# Mutating a minibinder against a Clostridium peptidase

The target is a peptidase from Clostridium.

Target sequence: MKLVCIGDSLTYGYGVSSTSSWVELLKAHFSINVINKGINGDTTSGILSRSYSDIVKEKPNYVIIMAGTNDMLMDYSTKLIKDNIELLLKEAKENNITPILALQPPVISPLAKTYWDSEIDYEKVAISLLDYIRWAKAYCINNNIAFVSFNIVFINKDNIEALYNDGIHPNSEGHKLMFNELSKILNKII

Starting binder: MRELTREERLRLNAEEDGAIEQEYRALAEEIEREAGGDPNSEEARELRRELRRAFRRLMREVRAGR

Here is the predicted structure of the unmutated complex.
Amino acid sequence: MKLVCIGDSLTYGYGVSSTSSWVELLKAHFSINVINKGINGDTTSGILSRSYSDIVKEKPNYVIIMAGTNDMLMDYSTKLIKDNIELLLKEAKENNITPILALQPPVISPLAKTYWDSEIDYEKVAISLLDYIRWAKAYCINNNIAFVSFNIVFINKDNIEALYNDGIHPNSEGHKLMFNELSKILNKII
Amino acid sequence: MRELTREERLRLNAEEDGAIEQEYRALAEEIEREAGGDPNSEEARELRRELRRAFRRLMREVRAGR
């Protein structure tokens, strides 16, 4: 059983120890071959450009894809995000790899303005993320693609700010929350 | 030469975007080193903001030409 996790800093595990990321927690919990292909700062374009090498040539049974936050932070259109995610999902299926789409946690505007970048329009980021998540859920349902929403479980927490280092990157408690939610899906599939 | 399909165009655009983005990230790392090694100094923060603004302008121009 081989699993690739591809994405950005939220997959790479920026800001937490190498044993605390949700990817490493999966690897330890399921005792399976999990490969982390997260790259800090990466966009859906960057991920699509390396997908053959990092996903198809690895020949995993499953690929977990989470991307788009950096696209939104850089003010790229949600159409670009959606088009690139569609191609990633199509490529996996065409190569007999089962895709799982992970829907990212939100960006926390008060923290991100203070601890990340004060010049980013976080209201526009939030609108773009909502539009993307609504589209992504519908797309996955209509195409029989499994998805996991880290977004909704973060939003439902009473103290969401306590899950973040800087309003963009989850801390170790946030990574544990992502791991717990993803484990529910994987227990049914693996 | 035939017209590219939608998928072929999107993949070529992604390859170009990815290459430019990789160069941007490499420049950002270099600027941090040249700003005296304190990533939270006002000098480092100002350089990152300037680079980010320039990069956003470049990407808008690149995409407008598609």

All structures and binding outcomes here are computational estimates, and none has been measured.

## The start of helix 1 and the end of helix 2

E7→P + L10→Y + R52→E against the target: predicted to be strongly unfavorable. In the starting binder, E7 pairs with target K90, L10 rests on target D83 and L87, and R52 pairs with target D117. The mutant has no reliable pose. Proline can disrupt a helix and glutamate could repel that aspartate, but the causes can't be separated.

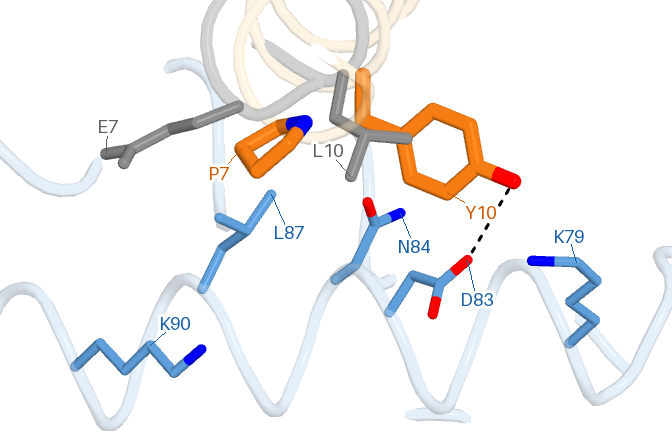
L10→Y and E7→P near target D83, L87 and K90, with old side chains gray, new ones orange and target residues blue. Only one of the repeated predictions is pictured each time, with dashes for its possible hydrogen bonds; the text follows the consensus of the predictions, so the two can differ.

On this prediction, F55→Y + R56→K + R63→M would make binding much weaker. Binder F55 and R56 originally lie against target M74, R56 also hydrogen bonds to the target L73 backbone, and R63 touches target Y76. Two of the swaps look conservative, yet no convincing complex emerges to show what goes wrong.

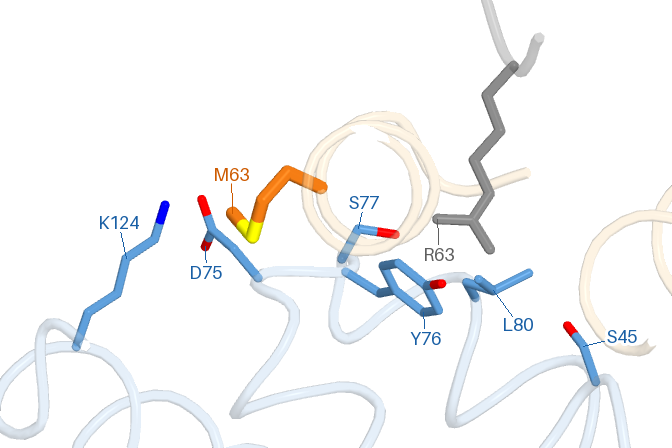
R63→M, overlaid on the earlier pose, near target Y76 and L80.

So here's the deal with L10→I + P39→L + R63→F: it is predicted to bind better. Binder I10 keeps the contacts with target D83 and L87, while loop residue L39 has no consistent partner. F63 reaches target L80 as well as Y76, and an aromatic ring plausibly suits that greasy pair. Binder R11 also picks up target L48, though R56 loses its backbone hydrogen bond. This becomes the incumbent.

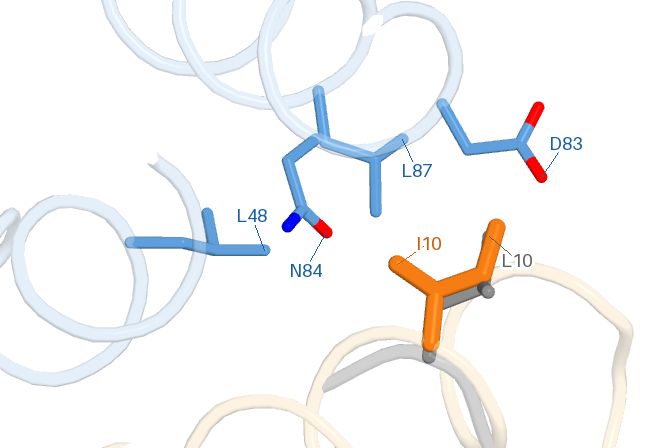
L10→I beside target L48, D83, N84 and L87.

## The middle of helix 1 and the connecting loop

The binder is changed by D17→N + E21→S + R56→V. What follows in the model is a large impairment of binding. Binder D17 hydrogen bonds to target S45, and E21 to target T43 and Y76, whereas their replacements only graze the surface. V56 hardly reaches target M74, and binder R52 loses target M74 and D117. Shorter side chains at 21 and 56 probably can't span the gap.

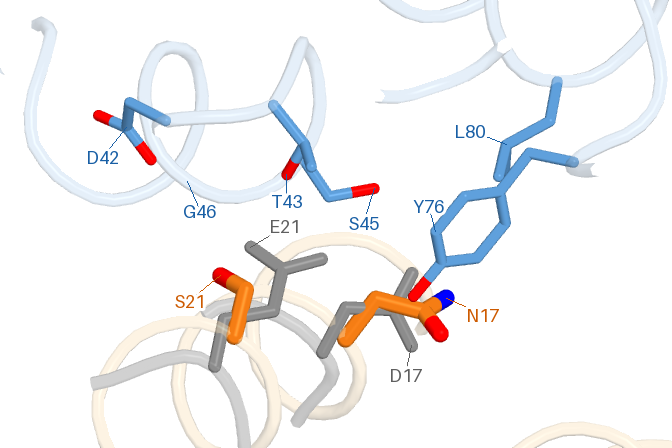
E21→S and D17→N near target T43, S45 and Y76.

Carrying E7→Q + R11→K + E21→T, the binder is expected to attach far less firmly. Binder Q7 and K11 both touch target L87, but the salt bridges to target K90 and E91 are gone. T21 loses the glutamate's hydrogen bonds, and binder R25 no longer pairs with target D42. Removing an acid from beside D42 sounds helpful, but any relief is apparently outweighed.

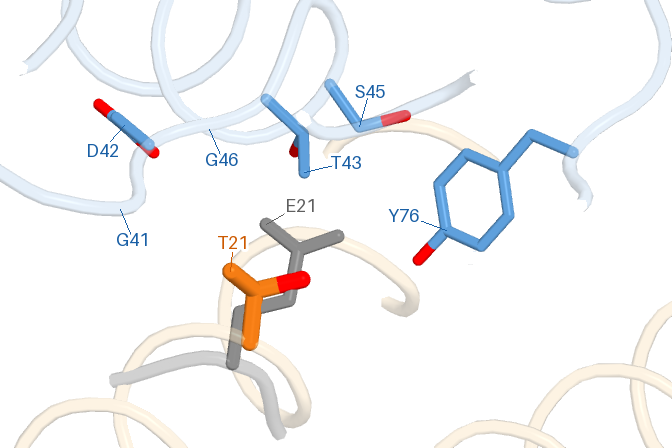
E21→T near target D42, T43 and Y76.

Quick pass on A28→L + E32→D + N40→Y: predicted to help binding. None of the three original residues holds a steady contact, and neither does L28. Binder D32, however, hydrogen bonds to target Y14. Binder Y40 lies against target Y115, W116 and D166 and hydrogen bonds to D166, a good use of both ring and hydroxyl. Binder R45 and R48 join in on these aromatics, although E7 loses its salt bridge. The wider interface likely explains the gain, and this is the new incumbent.

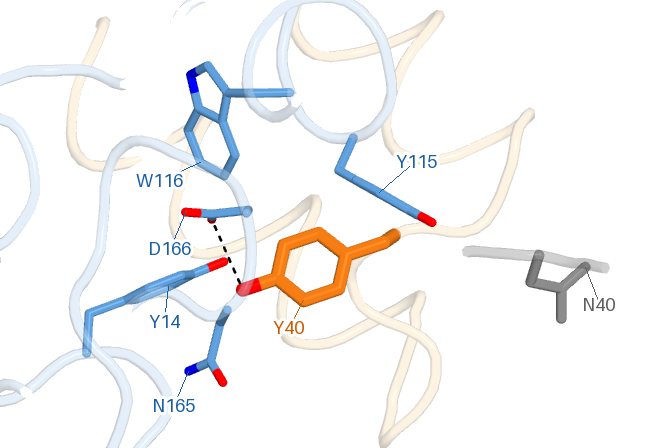
N40→Y near target Y115, W116 and D166, with the old binder overlaid on the new pose.

## Hydrophobic contacts and the arginines

I10→V + F55→W + F63→Y against the target: unfavorable in the prediction. Binder V10 and Y63 keep their predecessors' partners, and E7 regains target K90. The clear loss is at binder position 55, where tryptophan gives up the contact with target M74. A bigger ring doesn't guarantee more packing, though the smaller valine may also cost something.

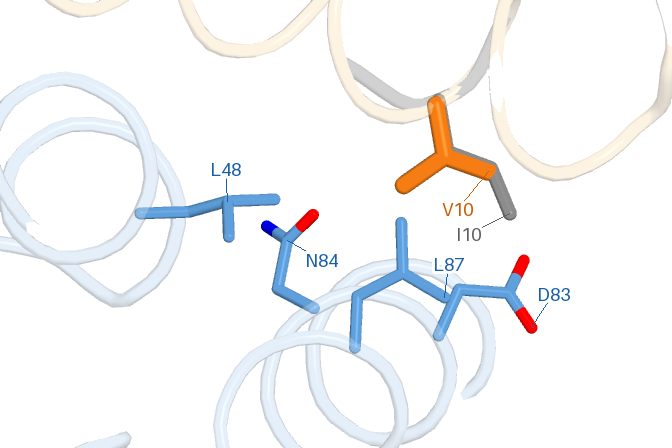
I10→V beside target D83 and L87.

On this prediction, R25→H + R45→E + R53→E would weaken binding greatly. In the incumbent, R25 pairs with target D42, R53 pairs with target E119, and R45 contacts target Y115 and the T114 backbone. The mutant can't be placed with confidence. Trading three arginines for a histidine and two acids probably suits this acidic surface poorly.

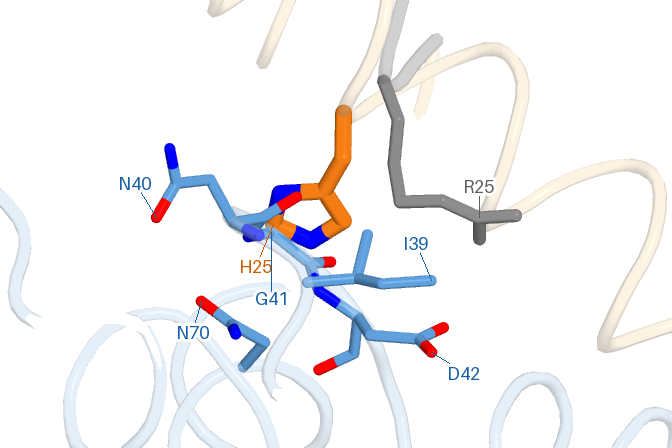
R25→H, overlaid on the earlier pose, near target G41 and D42.

Here's the deal with D32→F + R48→L + R49→L: the model has it binding worse. Binder F32 loses the hydrogen bond and packing with target Y14, L48 loses target W116, and L49 keeps target D117 but not E119. Binder Y40 also slips off target Y115. New contacts from binder R52 and R53 don't make up for this, which suggests that extra grease is no substitute for polar groups and reach.

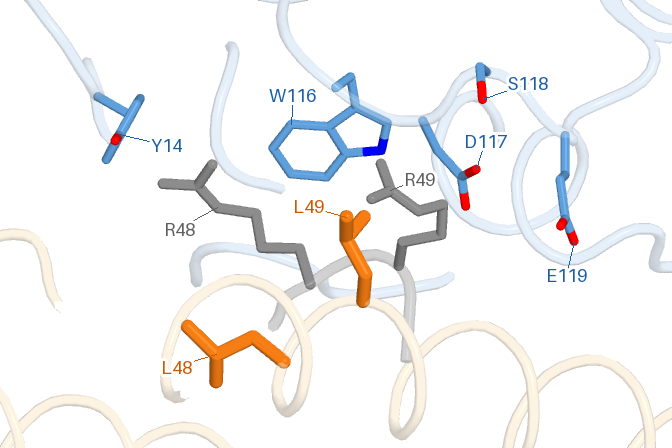
R49→L and R48→L near target Y14, W116, D117 and E119.

The binder is changed by I10→W + R25→P + L39→E. The computed result is severely impaired binding. Binder W10 still touches target D83 and L87, and position 39 only brushes target Y14 either way. P25 exchanges target G41 and the D42 salt bridge for target I39. Binder R6 loses target E86, and D17 its hydrogen bond to target S45. A bulky ring and a mid-helix proline may both unsettle helix 1.

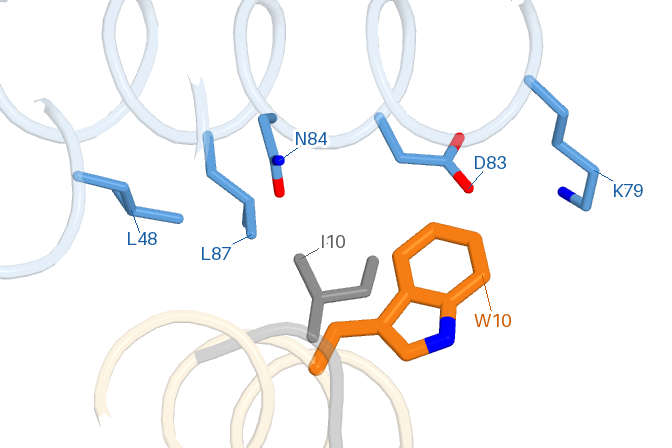
I10→W among target K79, D83, N84 and L87.

## Around target M74

Carrying D32→R + R52→P + R56→A, the binder is predicted to hold on much less firmly. The mutations remove binder D32's hydrogen bond to target Y14 and two arginines that lie on target M74, with R52 paired to target D117 and R56 now to target D75. No dependable pose remains. Proline may additionally distort helix 2.

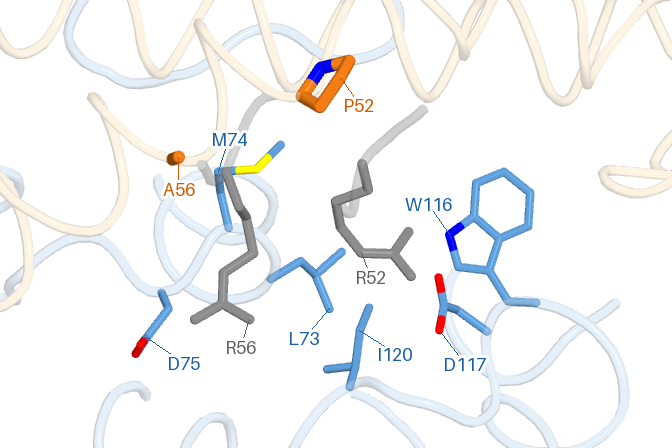
R52→P and R56→A, overlaid on the earlier pose, near target M74, D75 and D117.

Quick pass on Y24→R + R25→T + R56→Q: it helps binding in the model. Binder R24 keeps the tyrosine's contact with target M74 and adds a hydrogen bond to the target G41 backbone. T25 settles against target I39 and G41, while Q56 touches target M74 and hydrogen bonds to its backbone. The salt bridges to target D42 and D75 go, as does binder D17's bond to target S45, but binder E7 recovers target K90. The new backbone bonds plausibly help pay for those losses. This mutant takes over as the incumbent.

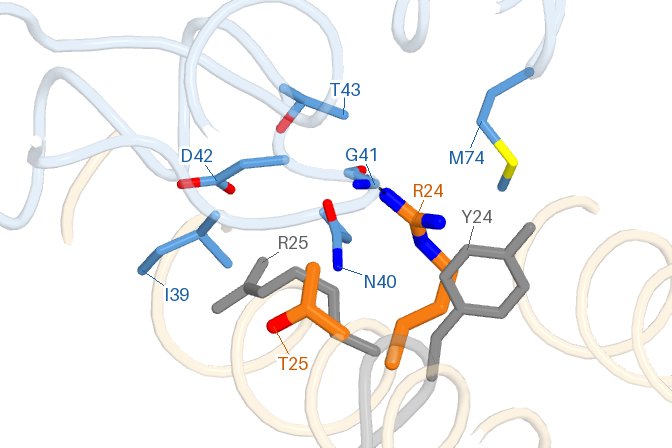
R25→T and Y24→R near target I39, G41, D42 and M74.

## The outer edges of the interface

R6→Y + F55→E + F63→D against the target: computed to be very unfavorable. Binder R6 bridges target D83 and E86, F63 covers target Y76 and L80, and F55 by now only skims target M74. The mutant yields no trustworthy pose. Losing the salt bridges while putting acids beside hydrophobic residues is a likely explanation.

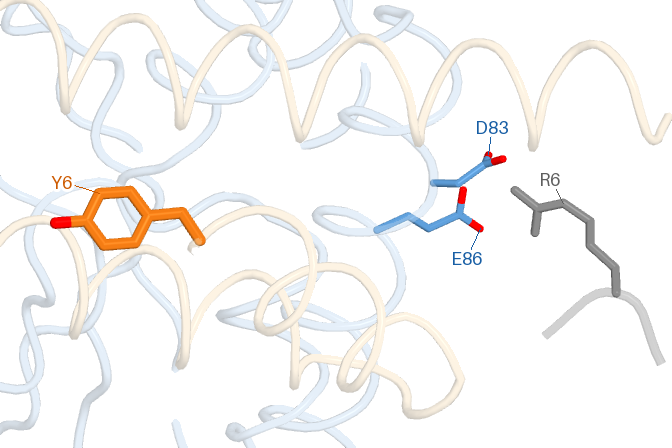
R6→Y, overlaid on the earlier pose, near target D83 and E86.

On this prediction, E7→Y + Y40→F + R48→F would leave binding far weaker. The pose shifts, and none of the new rings finds a steady partner. Binder position 7 loses target L87 and K90, position 40 loses target W116 and D166, and position 48 loses target Y14 and W116. Phenylalanine can't make the hydrogen bonds that Y40 and R48 supply, but with the binder displaced, no single loss can be blamed.

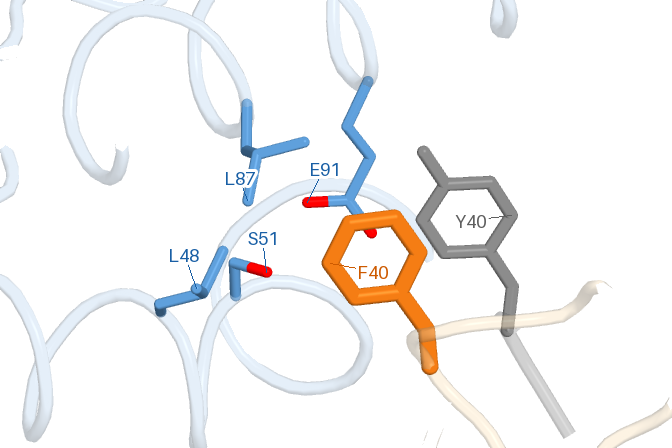
Y40→F, with the old binder overlaid on the new pose and target L48, S51, L87 and E91 drawn.

So here's the deal with I10→V + R24→K + M59→R: predicted binding is worse. Binder V10 keeps its partners, and K24 stays on target M74 but lacks arginine's bond to the target G41 backbone. R59 touches target Y76 as methionine does, yet neighboring binder F63 loses both Y76 and L80. A contact can survive at the mutated position while the next helical turn suffers.

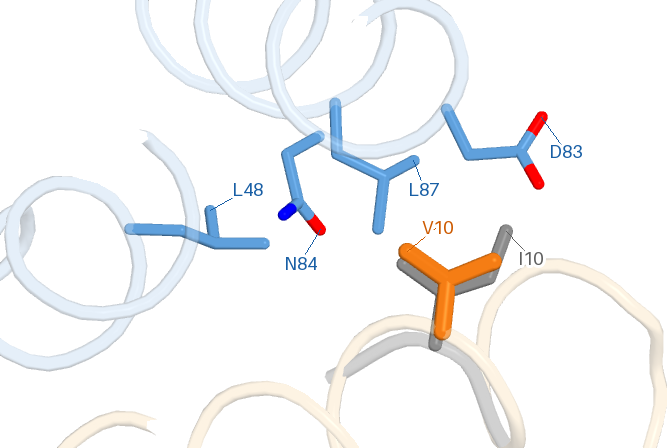
I10→V near target L48, D83 and L87.

The binder is changed by E7→P + R24→T + F63→L. What follows is a steep drop in predicted binding. Binder P7 keeps target L87 without the K90 salt bridge, T24 reaches neither target G41 nor M74, and L63 holds target Y76 but not L80. Binder D17 regains its bond to target S45, while E21 loses its bond to Y76. All three replacements seem to lack the necessary reach.

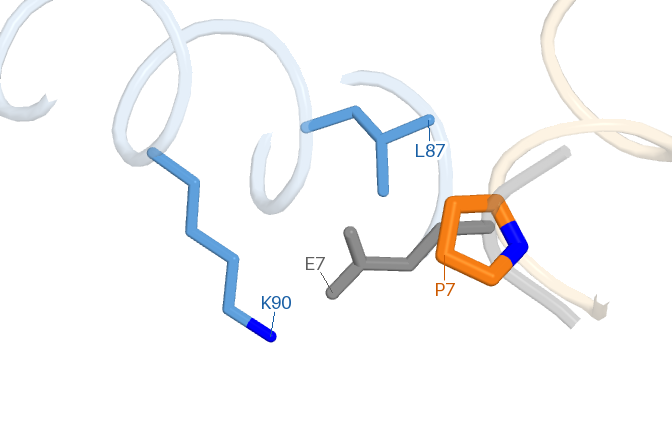
E7→P beside target L87 and K90.

Carrying E7→D + Q22→K + Q56→R, the binder is expected to attach about as firmly as the incumbent. Binder D7 preserves the contacts with target L87 and K90, and K22 gives up only a faint touch on target S49. R56 keeps the backbone bond to target M74 and adds a salt bridge to target D75, while binder R52 loses one to target E119. These may roughly cancel, and the incumbent stays.

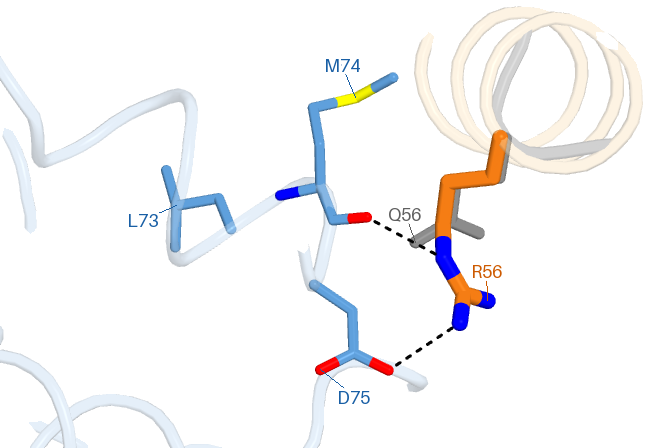
Q56→R near target L73, M74 and D75.

## What the target wants

The best design combines L10→I + P39→L + R63→F, A28→L + E32→D + N40→Y, and Y24→R + R25→T + R56→Q. It has a confidently modelled interface and is predicted to bind far better than the start.

Final binder: MRELTREERIRLNAEEDGAIEQERTALLEEIDREAGGDLYSEEARELRRELRRAFQRLMREVFAGR

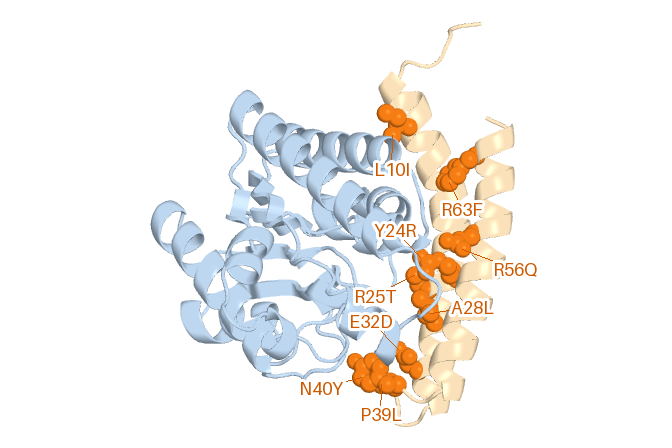
The final complex, with the target pale blue, the binder pale orange and side chains that differ from the start as orange spheres.

Every mutant carries three mutations, so individual preferences are inferences. On helix 1, the predictions favor R6, an acid at 7 and R11, complementing target D83, E86, K90 and E91, with a mid-sized hydrophobe such as I10 on target L87. Further along, they favor E21 for target T43 and Y76, R24 for the target G41 backbone, and T25 against target I39.

Around the loop, they favor binder D32 bonding to target Y14 and Y40 engaging target W116 and D166. Helix 2 does best with arginines at 45, 48, 49, 52 and 53, facing the target's aromatic and acidic stretch from Y115 to E119. Binder position 56 takes glutamine or arginine beside target M74, while M59 and F63 cover target Y76, with F63 also reaching L80.

The predictions argue against prolines within the helices, acids on the contact face of helix 2, large rings at binder position 10, short side chains at 21, 24 and 56, and purely hydrophobic replacements for the hydrogen-bonding residues at 32, 40 and 48.